# Minibinder design against the Deinococcus RelE toxin

The feature that stands out at this site is an arginine on a target helix, a long, positively charged side chain with acidic neighbors. Beside it runs the target's first strand, whose exposed backbone can pair with a strand from a binder. The target is RelE from Deinococcus, a member of a toxin family known for cutting messenger RNA. The binder is a small protein of 89 residues. All structures and all verdicts on binding below were computed, not measured in an experiment.

Target sequence: MVIVETSVFTRRIQQFLVDDEHRELQSLLVARPHLGKVIQGGGGLRKTRYSYNNLGKSKALRLIYYYAETRQQLLMLYVYPKSETADLTKSQVAALRKLIEATYP

Starting binder sequence: EVRLSPENRARLEEMALEEMARARGPVSRVVEVFLVGDKALHVSAEEEGGRIRVSIEVEPLSAEEIARIDPKVLRFYEERRREYEELLR

The two are predicted to dock like this:
């Protein structure tokens, strides 16, 4: 199964996860691509929580992705600390939806 | 155990470069993940400073992780089992 990471996603995920944790996340989503809940109005956008440890403290990330089931691909769109933002705005969801539609017409 | 001949390593690297070339939009990393037995093989292409780096890493899967694999994902890999086994020789 192919995972495509946007440049924004790759830069942000590297701020939070070391390579081993990043690969664990990738394996988790490949094994369970429906893990994230569908975001209303997102055209198939999903959100999920990923827990990791930082300096002995448990931390959580919100991951925003799309599962292109017919192509068996995952598009990793965005990631942020759960403490930073509760949910995406309608404008952010619309922008990510356009990127999905451009990637999988 | 996953064993890669030099020939099959080169084939996996080429596949990753092709997926990077097919990617649309601002993409800096593509990863193909193969679930084989109790292991996940990660074949990645990442763009750095106008160059593309390819890497191959193997990660173990626990019995719990294997038990939780989506049945549709298992079917996907089973339908392609011969192709993947040939690539991983």

The arginine is the target's Arg23, with Asp20 and Glu24 close by. In the starting model, the binder's first strand paired through its backbone with the target's Met1, Ile3 and Glu5. The binder's Arg29 formed a salt bridge with the target's Glu5, while its Glu57 and Glu59 lay against Arg23. Each trial below was compared with the baseline, the best design up to that point.

## Trial 1: D70A and Y77F

On the matter of D70A with Y77F, predicted binding suffered badly, and the baseline stayed as it was. Asp70, in a loop, had paired through its backbone with the target's Ala31. Tyr77, on the third helix, had packed on Val30, and its side chain had hydrogen-bonded to the backbone of Met1. The model could not place the variant reliably, so its new contacts are unknown. Phenylalanine lacks the hydroxyl needed for the Met1 bond, which may have contributed.

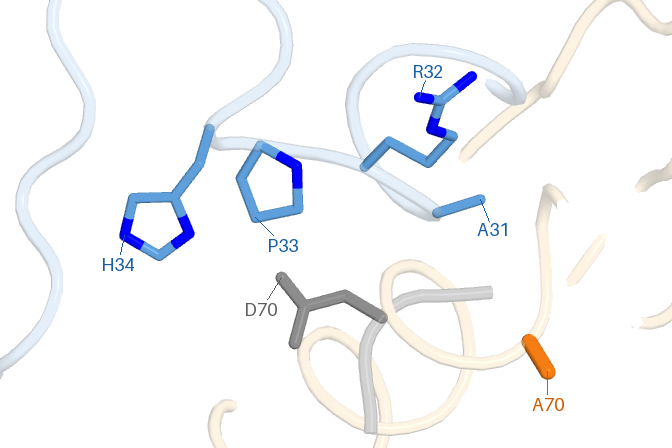
Close-up of D70A laid onto the earlier design's pose, with the old side chain in gray, the new one in orange and the target's Ala31, Arg32, Pro33 and His34 in blue. The close-ups each come from a single predicted structure, whose polar contacts are dashed; the text counts only contacts that most of the models share.

## Trial 2: P26L and V33T

The predicted effect of P26L and V33T on binding was strongly detrimental, so neither was kept. Pro26, in the loop before the first strand, had bonded through its backbone to the target's Ser7. Val33, on that strand, had paired with Met1 and packed on Val30. No trustworthy pose came back for the pair. Threonine is more polar than valine, perhaps a poorer partner for Val30.

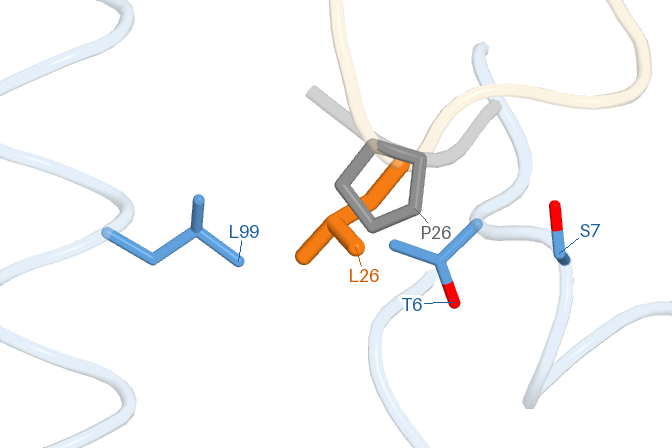
Close-up of P26L with the target's Thr6, Ser7 and Leu99.

## Trial 3: R24Y, V31K, L61N and F76D

Together, R24Y, V31K, L61N and F76D were expected to weaken binding greatly, and the baseline was retained. Val31 had paired with the target's Ile3 and packed on Gln26, and Phe76 had rested on Gln72. Arg24 and Leu61, both in loops, had made only slight contact, the first near Ala102, Thr103 and Pro105, the second at Ser27. The variant's pose was too uncertain to read. Putting charged or polar groups in place of three nonpolar side chains may have cost favorable packing.

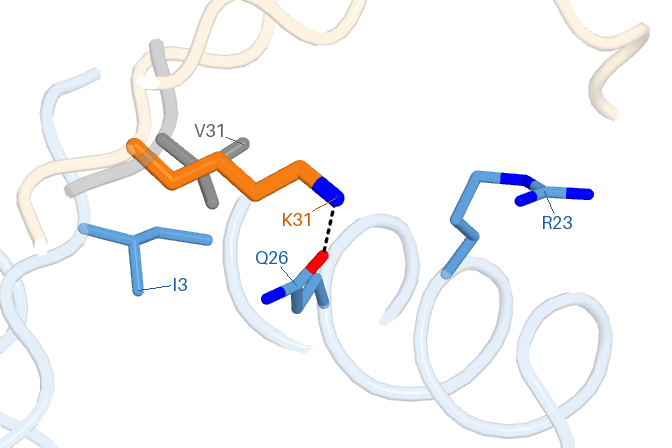
Close-up of V31K with the target's Ile3, Arg23 and Gln26.

## Trial 4: E19L and E57R

In the presence of E19L and E57R, predicted binding to the target appeared enhanced, and both mutations entered the baseline. On the first helix, Leu19 packed on the target's Val2, as Glu19 had. Leucine probably suits that nonpolar neighbor better than a charged glutamate. On the third strand, Arg57 still packed on Arg23 despite their like charges, and the contacts do not explain why this was tolerated. Ser28 gained a side-chain hydrogen bond to the backbone of Thr6, while Phe76 lost its contact with Gln72.

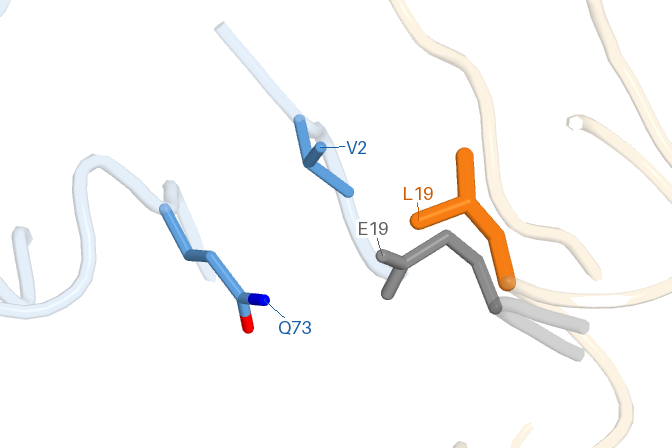
Close-up of E19L with the target's Val2 and Gln73.

## Trial 5: R24L and R57Q

R24L with R57Q likely made the binder, relative to the baseline, a much looser one, and neither was adopted. Arg24 had packed on the target's Pro105, whereas Leu24 only grazed Thr103. Gln57 kept its packing on Arg23 and removed the like charge. Leucine's shorter reach may have mattered, but the contacts do not account for so large a predicted loss.

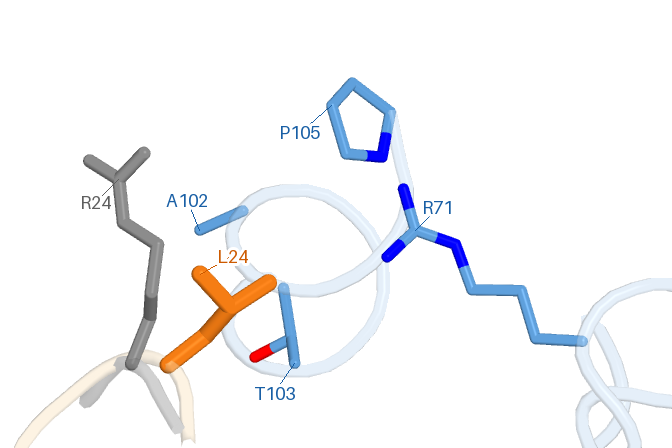
Close-up of R24L with the target's Arg71, Ala102, Thr103 and Pro105.

## Trial 6: R24K and R29L

On the matter of R24K with R29L, predicted binding suffered, and the baseline was unchanged. Lys24 held no lasting contact with the target. Leu29, on the first strand, kept its backbone pairing with Glu5 and still packed there, but the salt bridge was gone. Nearby, Pro26 lost its packing on Leu99, and Ser28 its bond to the Thr6 backbone. An uncharged leucine cannot answer the negative charge of Glu5, a plausible part of the loss.

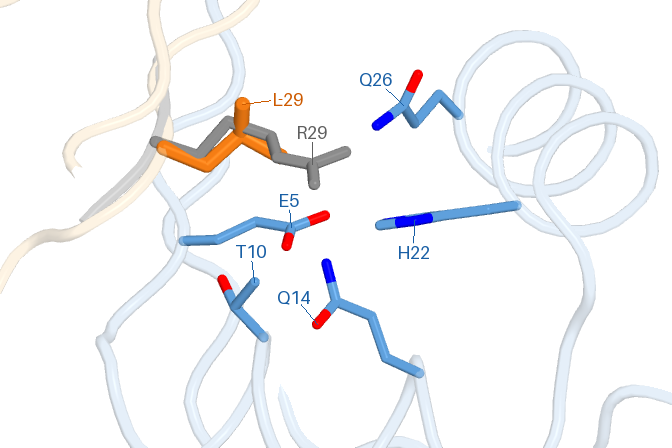
Close-up of R29L with the target's Glu5, Thr10, Gln14, His22 and Gln26.

## Trial 7: E32P and E59G

The predicted effect of E32P and E59G on binding was favorable, and both were carried forward. On the first strand, Pro32 packed on the target's Val2, as Glu32 had, and a nonpolar side chain probably fits better there. Gly59, on the third strand, gave up a salt bridge with Arg23 but also removed a negative charge near Asp20. Arg29 gained a hydrogen bond to His22, and Val31 gained packing on Ile3. The contacts do not show which mutation mattered more.

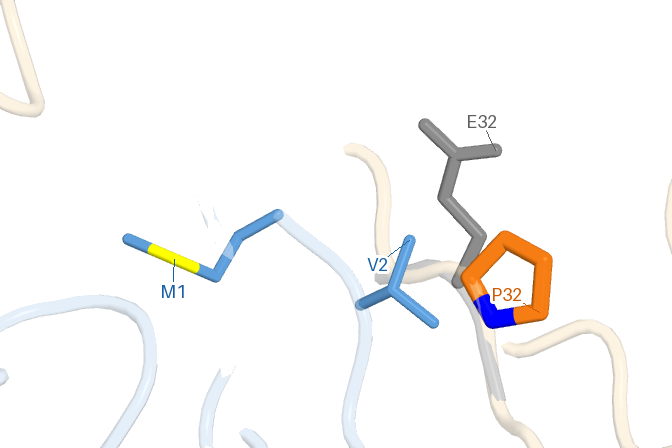
Close-up of E32P with the target's Met1 and Val2.

## Trial 8: V27I, R29Q, V31Y and E46S

The set V27I, R29Q, V31Y and E46S was expected to weaken binding severely, and the baseline stood. Tyr31 kept its pairing with the target's Ile3 and spread over Glu5, Arg23 and Gln26, while Ile27 still packed on Val4 and added Thr103. Against that, Gln29 lost the salt bridge with Glu5 and the bond to His22, and Ser46 lost a hydrogen bond to Gln14. Pro26 also lost its backbone pairing with Ser7. Losing the positive charge opposite Glu5 may have outweighed the added packing.

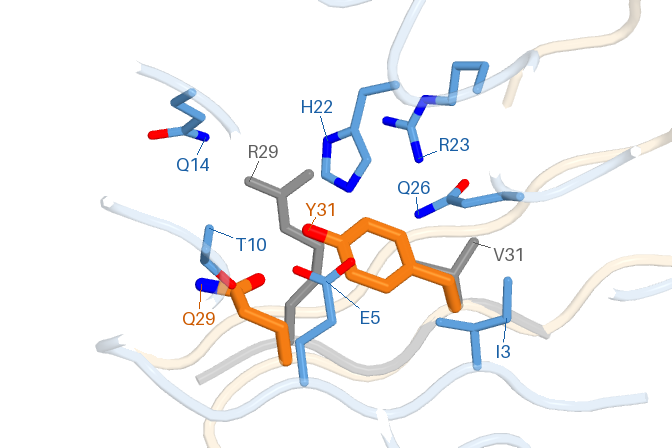
Close-up of V31Y and R29Q with the target's Ile3, Glu5, Thr10, Gln14, His22, Arg23 and Gln26.

## Trial 9: R29E and P32Y

In the presence of R29E and P32Y, predicted binding to the target appeared greatly diminished, and both were dropped. Arg29 had bridged to the target's Glu5 and bonded to His22, and Pro32 had packed on Val2. The model settled on no dependable arrangement. Glutamate at position 29 would set like charges against each other at Glu5, a likely problem, although P32Y was present too.

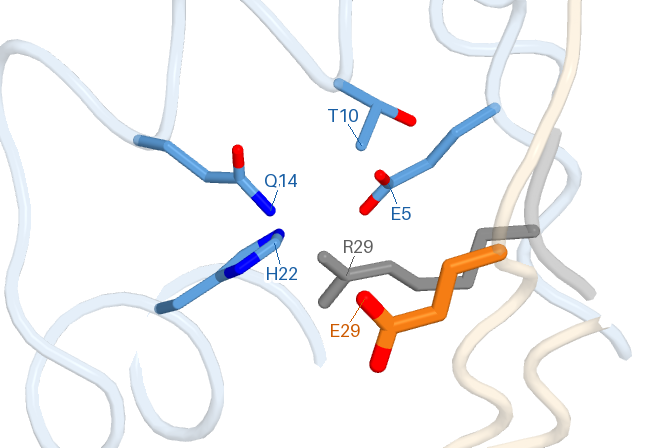
Close-up of R29E laid onto the earlier design's pose, with the target's Glu5, Thr10, Gln14 and His22.

## Trial 10: R24Y, S28F, P32W and L35I

R24Y, S28F, P32W and L35I together likely made the binder, relative to the baseline, a far looser one, so none was kept. Ser28 had paired with the target's Glu5 through its backbone, and its side chain had bonded to Thr10 and to the backbone of Thr6. Leu35 had packed on Val30 and Ala31. The new interface could not be modelled with confidence. Phenylalanine has no hydroxyl to replace serine's hydrogen bonds, one possible cause among four mutations.

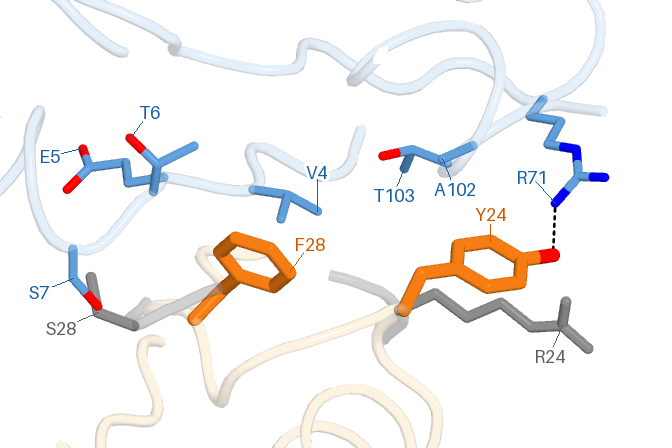
Close-up of S28F and R24Y with the target's Val4, Glu5, Thr6, Ser7, Arg71, Ala102 and Thr103.

## Trial 11: R29Y, P32F, R68E and D70N

On the matter of R29Y, P32F, R68E and D70N, predicted binding suffered heavily, and the baseline remained. Tyr29 packed on the target's Glu5 and His22 but formed no salt bridge. Phe32 still covered Val2, Glu68 packed on Arg32, and Asn70 kept its backbone bond with Ala31 while adding one to His34. Ser28, however, lost its hydrogen bonds to Glu5, Thr6 and Thr10. Tyrosine's lack of positive charge beside Glu5 may be part of the reason.

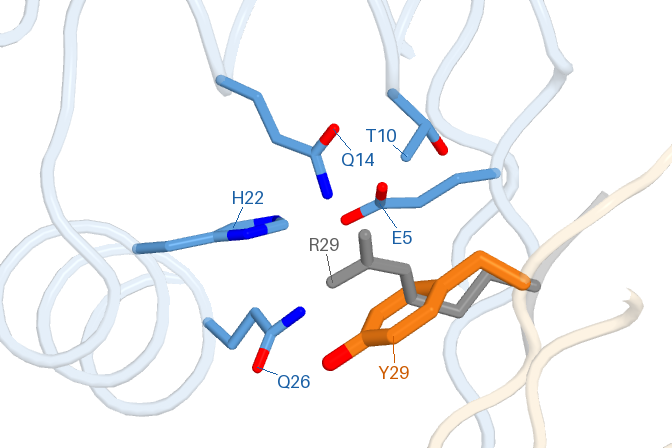
Close-up of R29Y with the target's Glu5, Thr10, Gln14, His22 and Gln26.

## Trial 12: R29I, V31I, R57N and R68K

The predicted effect of R29I, V31I, R57N and R68K on binding was severely detrimental, and all four were set aside. In the baseline, Arg29 bridged to the target's Glu5, Val31 packed on Ile3 and Gln26, Arg57 lay on Arg23, and Arg68 only skimmed Ala31 and Arg32. The variant yielded no pose worth interpreting. Isoleucine at position 29 would again leave Glu5 without a charged partner, which may have contributed.

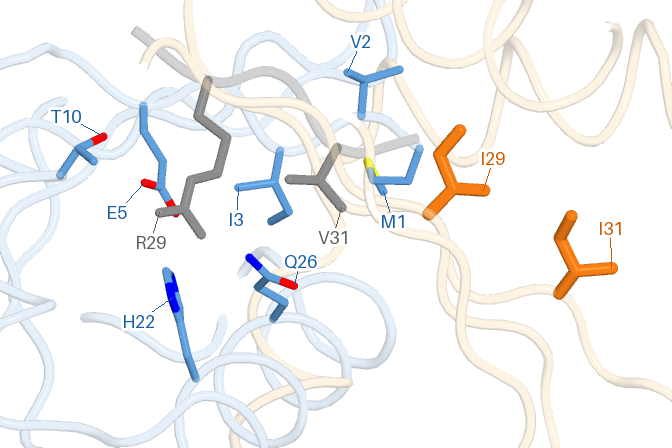
Close-up of R29I and V31I laid onto the earlier design's pose, with the target's Met1, Val2, Ile3, Glu5, Thr10, His22 and Gln26.

## Trial 13: P26E, D70E, K72M and F76I

The combination of P26E, D70E, K72M and F76I was expected to weaken binding greatly, and the baseline held. Pro26 had paired with the target's Ser7 and packed on Leu99, and Asp70 had paired with Ala31. Lys72 had no stable contact, and Phe76 merely brushed Met1. The variant's placement was unreliable. A charged glutamate is a poor match for nonpolar Leu99, though the other mutations could also be responsible.

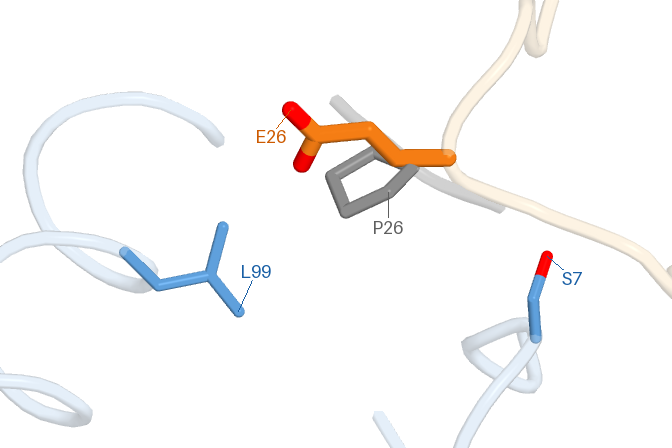
Close-up of P26E with the target's Ser7 and Leu99.

## Trial 14: L35F, E46V, G59E and E65Q

In the presence of L35F, E46V, G59E and E65Q, predicted binding to the target appeared enhanced, and all four joined the baseline. Phe35, on the first strand, packed on the target's Ser27 as well as Val30 and Ala31, probably because its ring is larger than leucine's side chain. Glu59 restored the salt bridge with Arg23. Val46 gave up the bond to Gln14 for a light touch on Thr10, and Gln65 came just within reach of Glu24. Arg29 now packed on His22 instead of hydrogen-bonding to it.

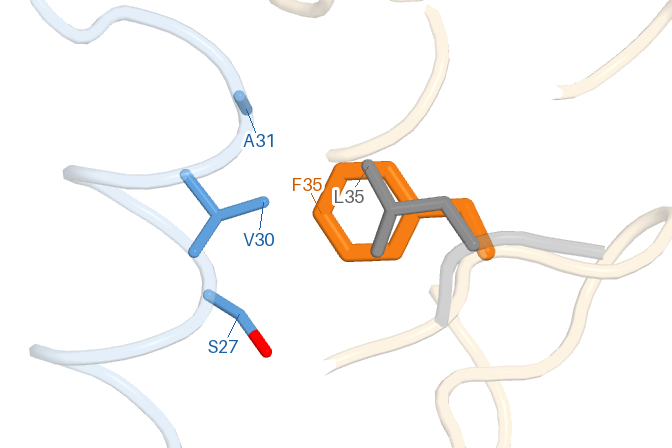
Close-up of L35F with the target's Ser27, Val30 and Ala31.

## Trial 15: R57E and E59G

R57E with E59G likely made the binder, relative to the baseline, a looser one, and neither was accepted. Glu57 still packed on the target's Arg23, now with opposite charge, while Gly59 lost its salt bridge there. Val73 also lost packing on Ala31, and Tyr77 on Val30. The contacts give no clear reason, since glycine at position 59 had earlier been part of a predicted gain.

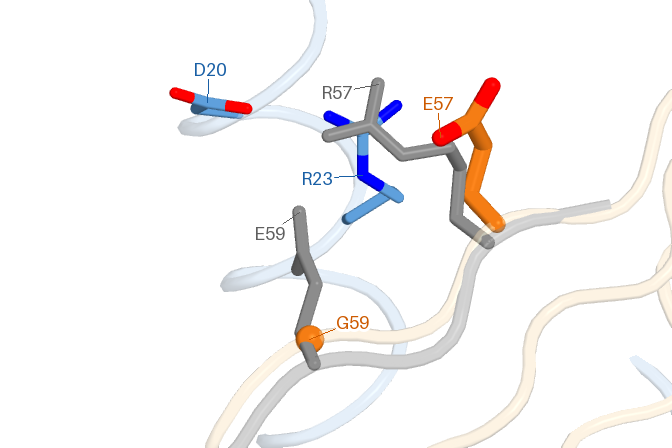
Close-up of R57E and E59G with the target's Asp20 and Arg23.

## Trial 16: L19M, P26M, R29F and E59K

On the matter of L19M, P26M, R29F and E59K, predicted binding suffered severely, and the baseline was kept. Met19 still packed on the target's Val2. Met26 lost Ser7 and Leu99, touching Ala102 and Thr103 instead. Phe29 kept its packing on Glu5 and His22 but not the salt bridge. Lys59 switched its salt bridge from Arg23 to Glu24, and Arg57 gained bridges to Asp19 and Asp20. Those new charge pairs did not rescue the design, perhaps partly because Phe29 left Glu5 unpaired.

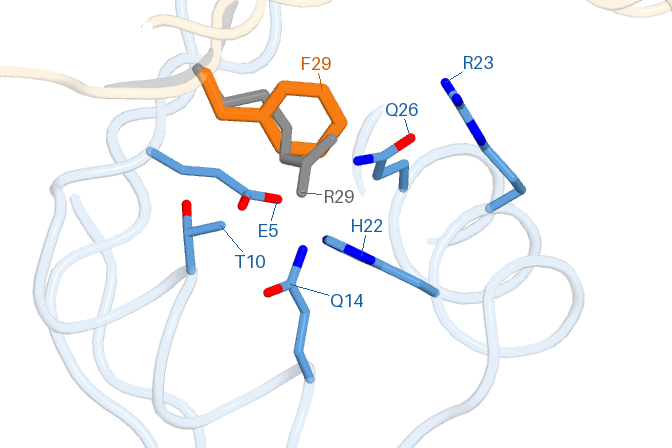
Close-up of R29F with the target's Glu5, Thr10, Gln14, His22, Arg23 and Gln26.

## The final design

The best design was the baseline set by L35F, E46V, G59E and E65Q, which also carried E19L, E57R and E32P. Position 59 had returned to its original glutamate. It was predicted to bind far better than the starting design.

Final binder sequence: EVRLSPENRARLEEMALELMARARGPVSRVVPVFFVGDKALHVSAVEEGGRIRVSIRVEPLSAEQIARIDPKVLRFYEERRREYEELLR

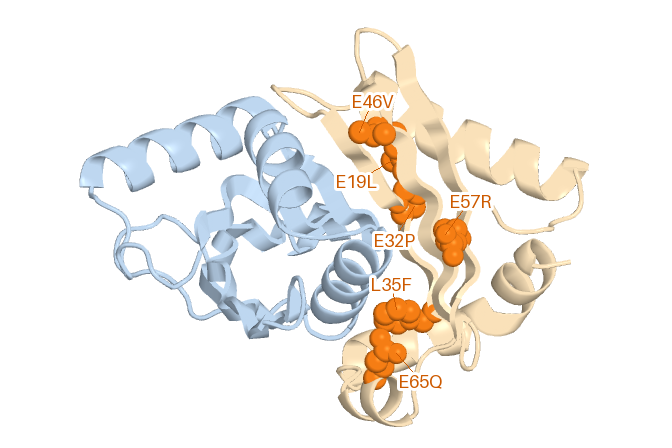
The whole final complex, with the target in pale blue, the binder in pale orange and the side chains that differ from the start as orange spheres.

## What this target wants from a binder

The predictions favor a binder strand, residues 28 to 33, paired with the target's first strand. Within it, arginine at position 29 looked most valuable: leucine, glutamine, glutamate, tyrosine, isoleucine and phenylalanine all appeared in losing sets, and none offered Glu5 a positive charge. Ser28 is best kept for its small, hydrogen-bonding side chain.

Around Val2, the predictions favored leucine at 19 and proline at 32 over the original glutamates. Larger aromatic residues at 32 appeared only in losing sets. Phenylalanine at 35 suited the patch of Val30 and Ala31, and valine remained the choice at 31 and 33.

At the edges, the predictions favored keeping Arg24, Pro26, Asp70 and Tyr77, since every set that changed them lost. Near Arg23, arginine at 57 with glutamate at 59 did best, although the like charge at 57 remains unexplained. The main things to avoid were an uncharged or acidic residue opposite Glu5 and a charged one against the nonpolar patches. Because mutations were always tried together, each of these preferences remains provisional.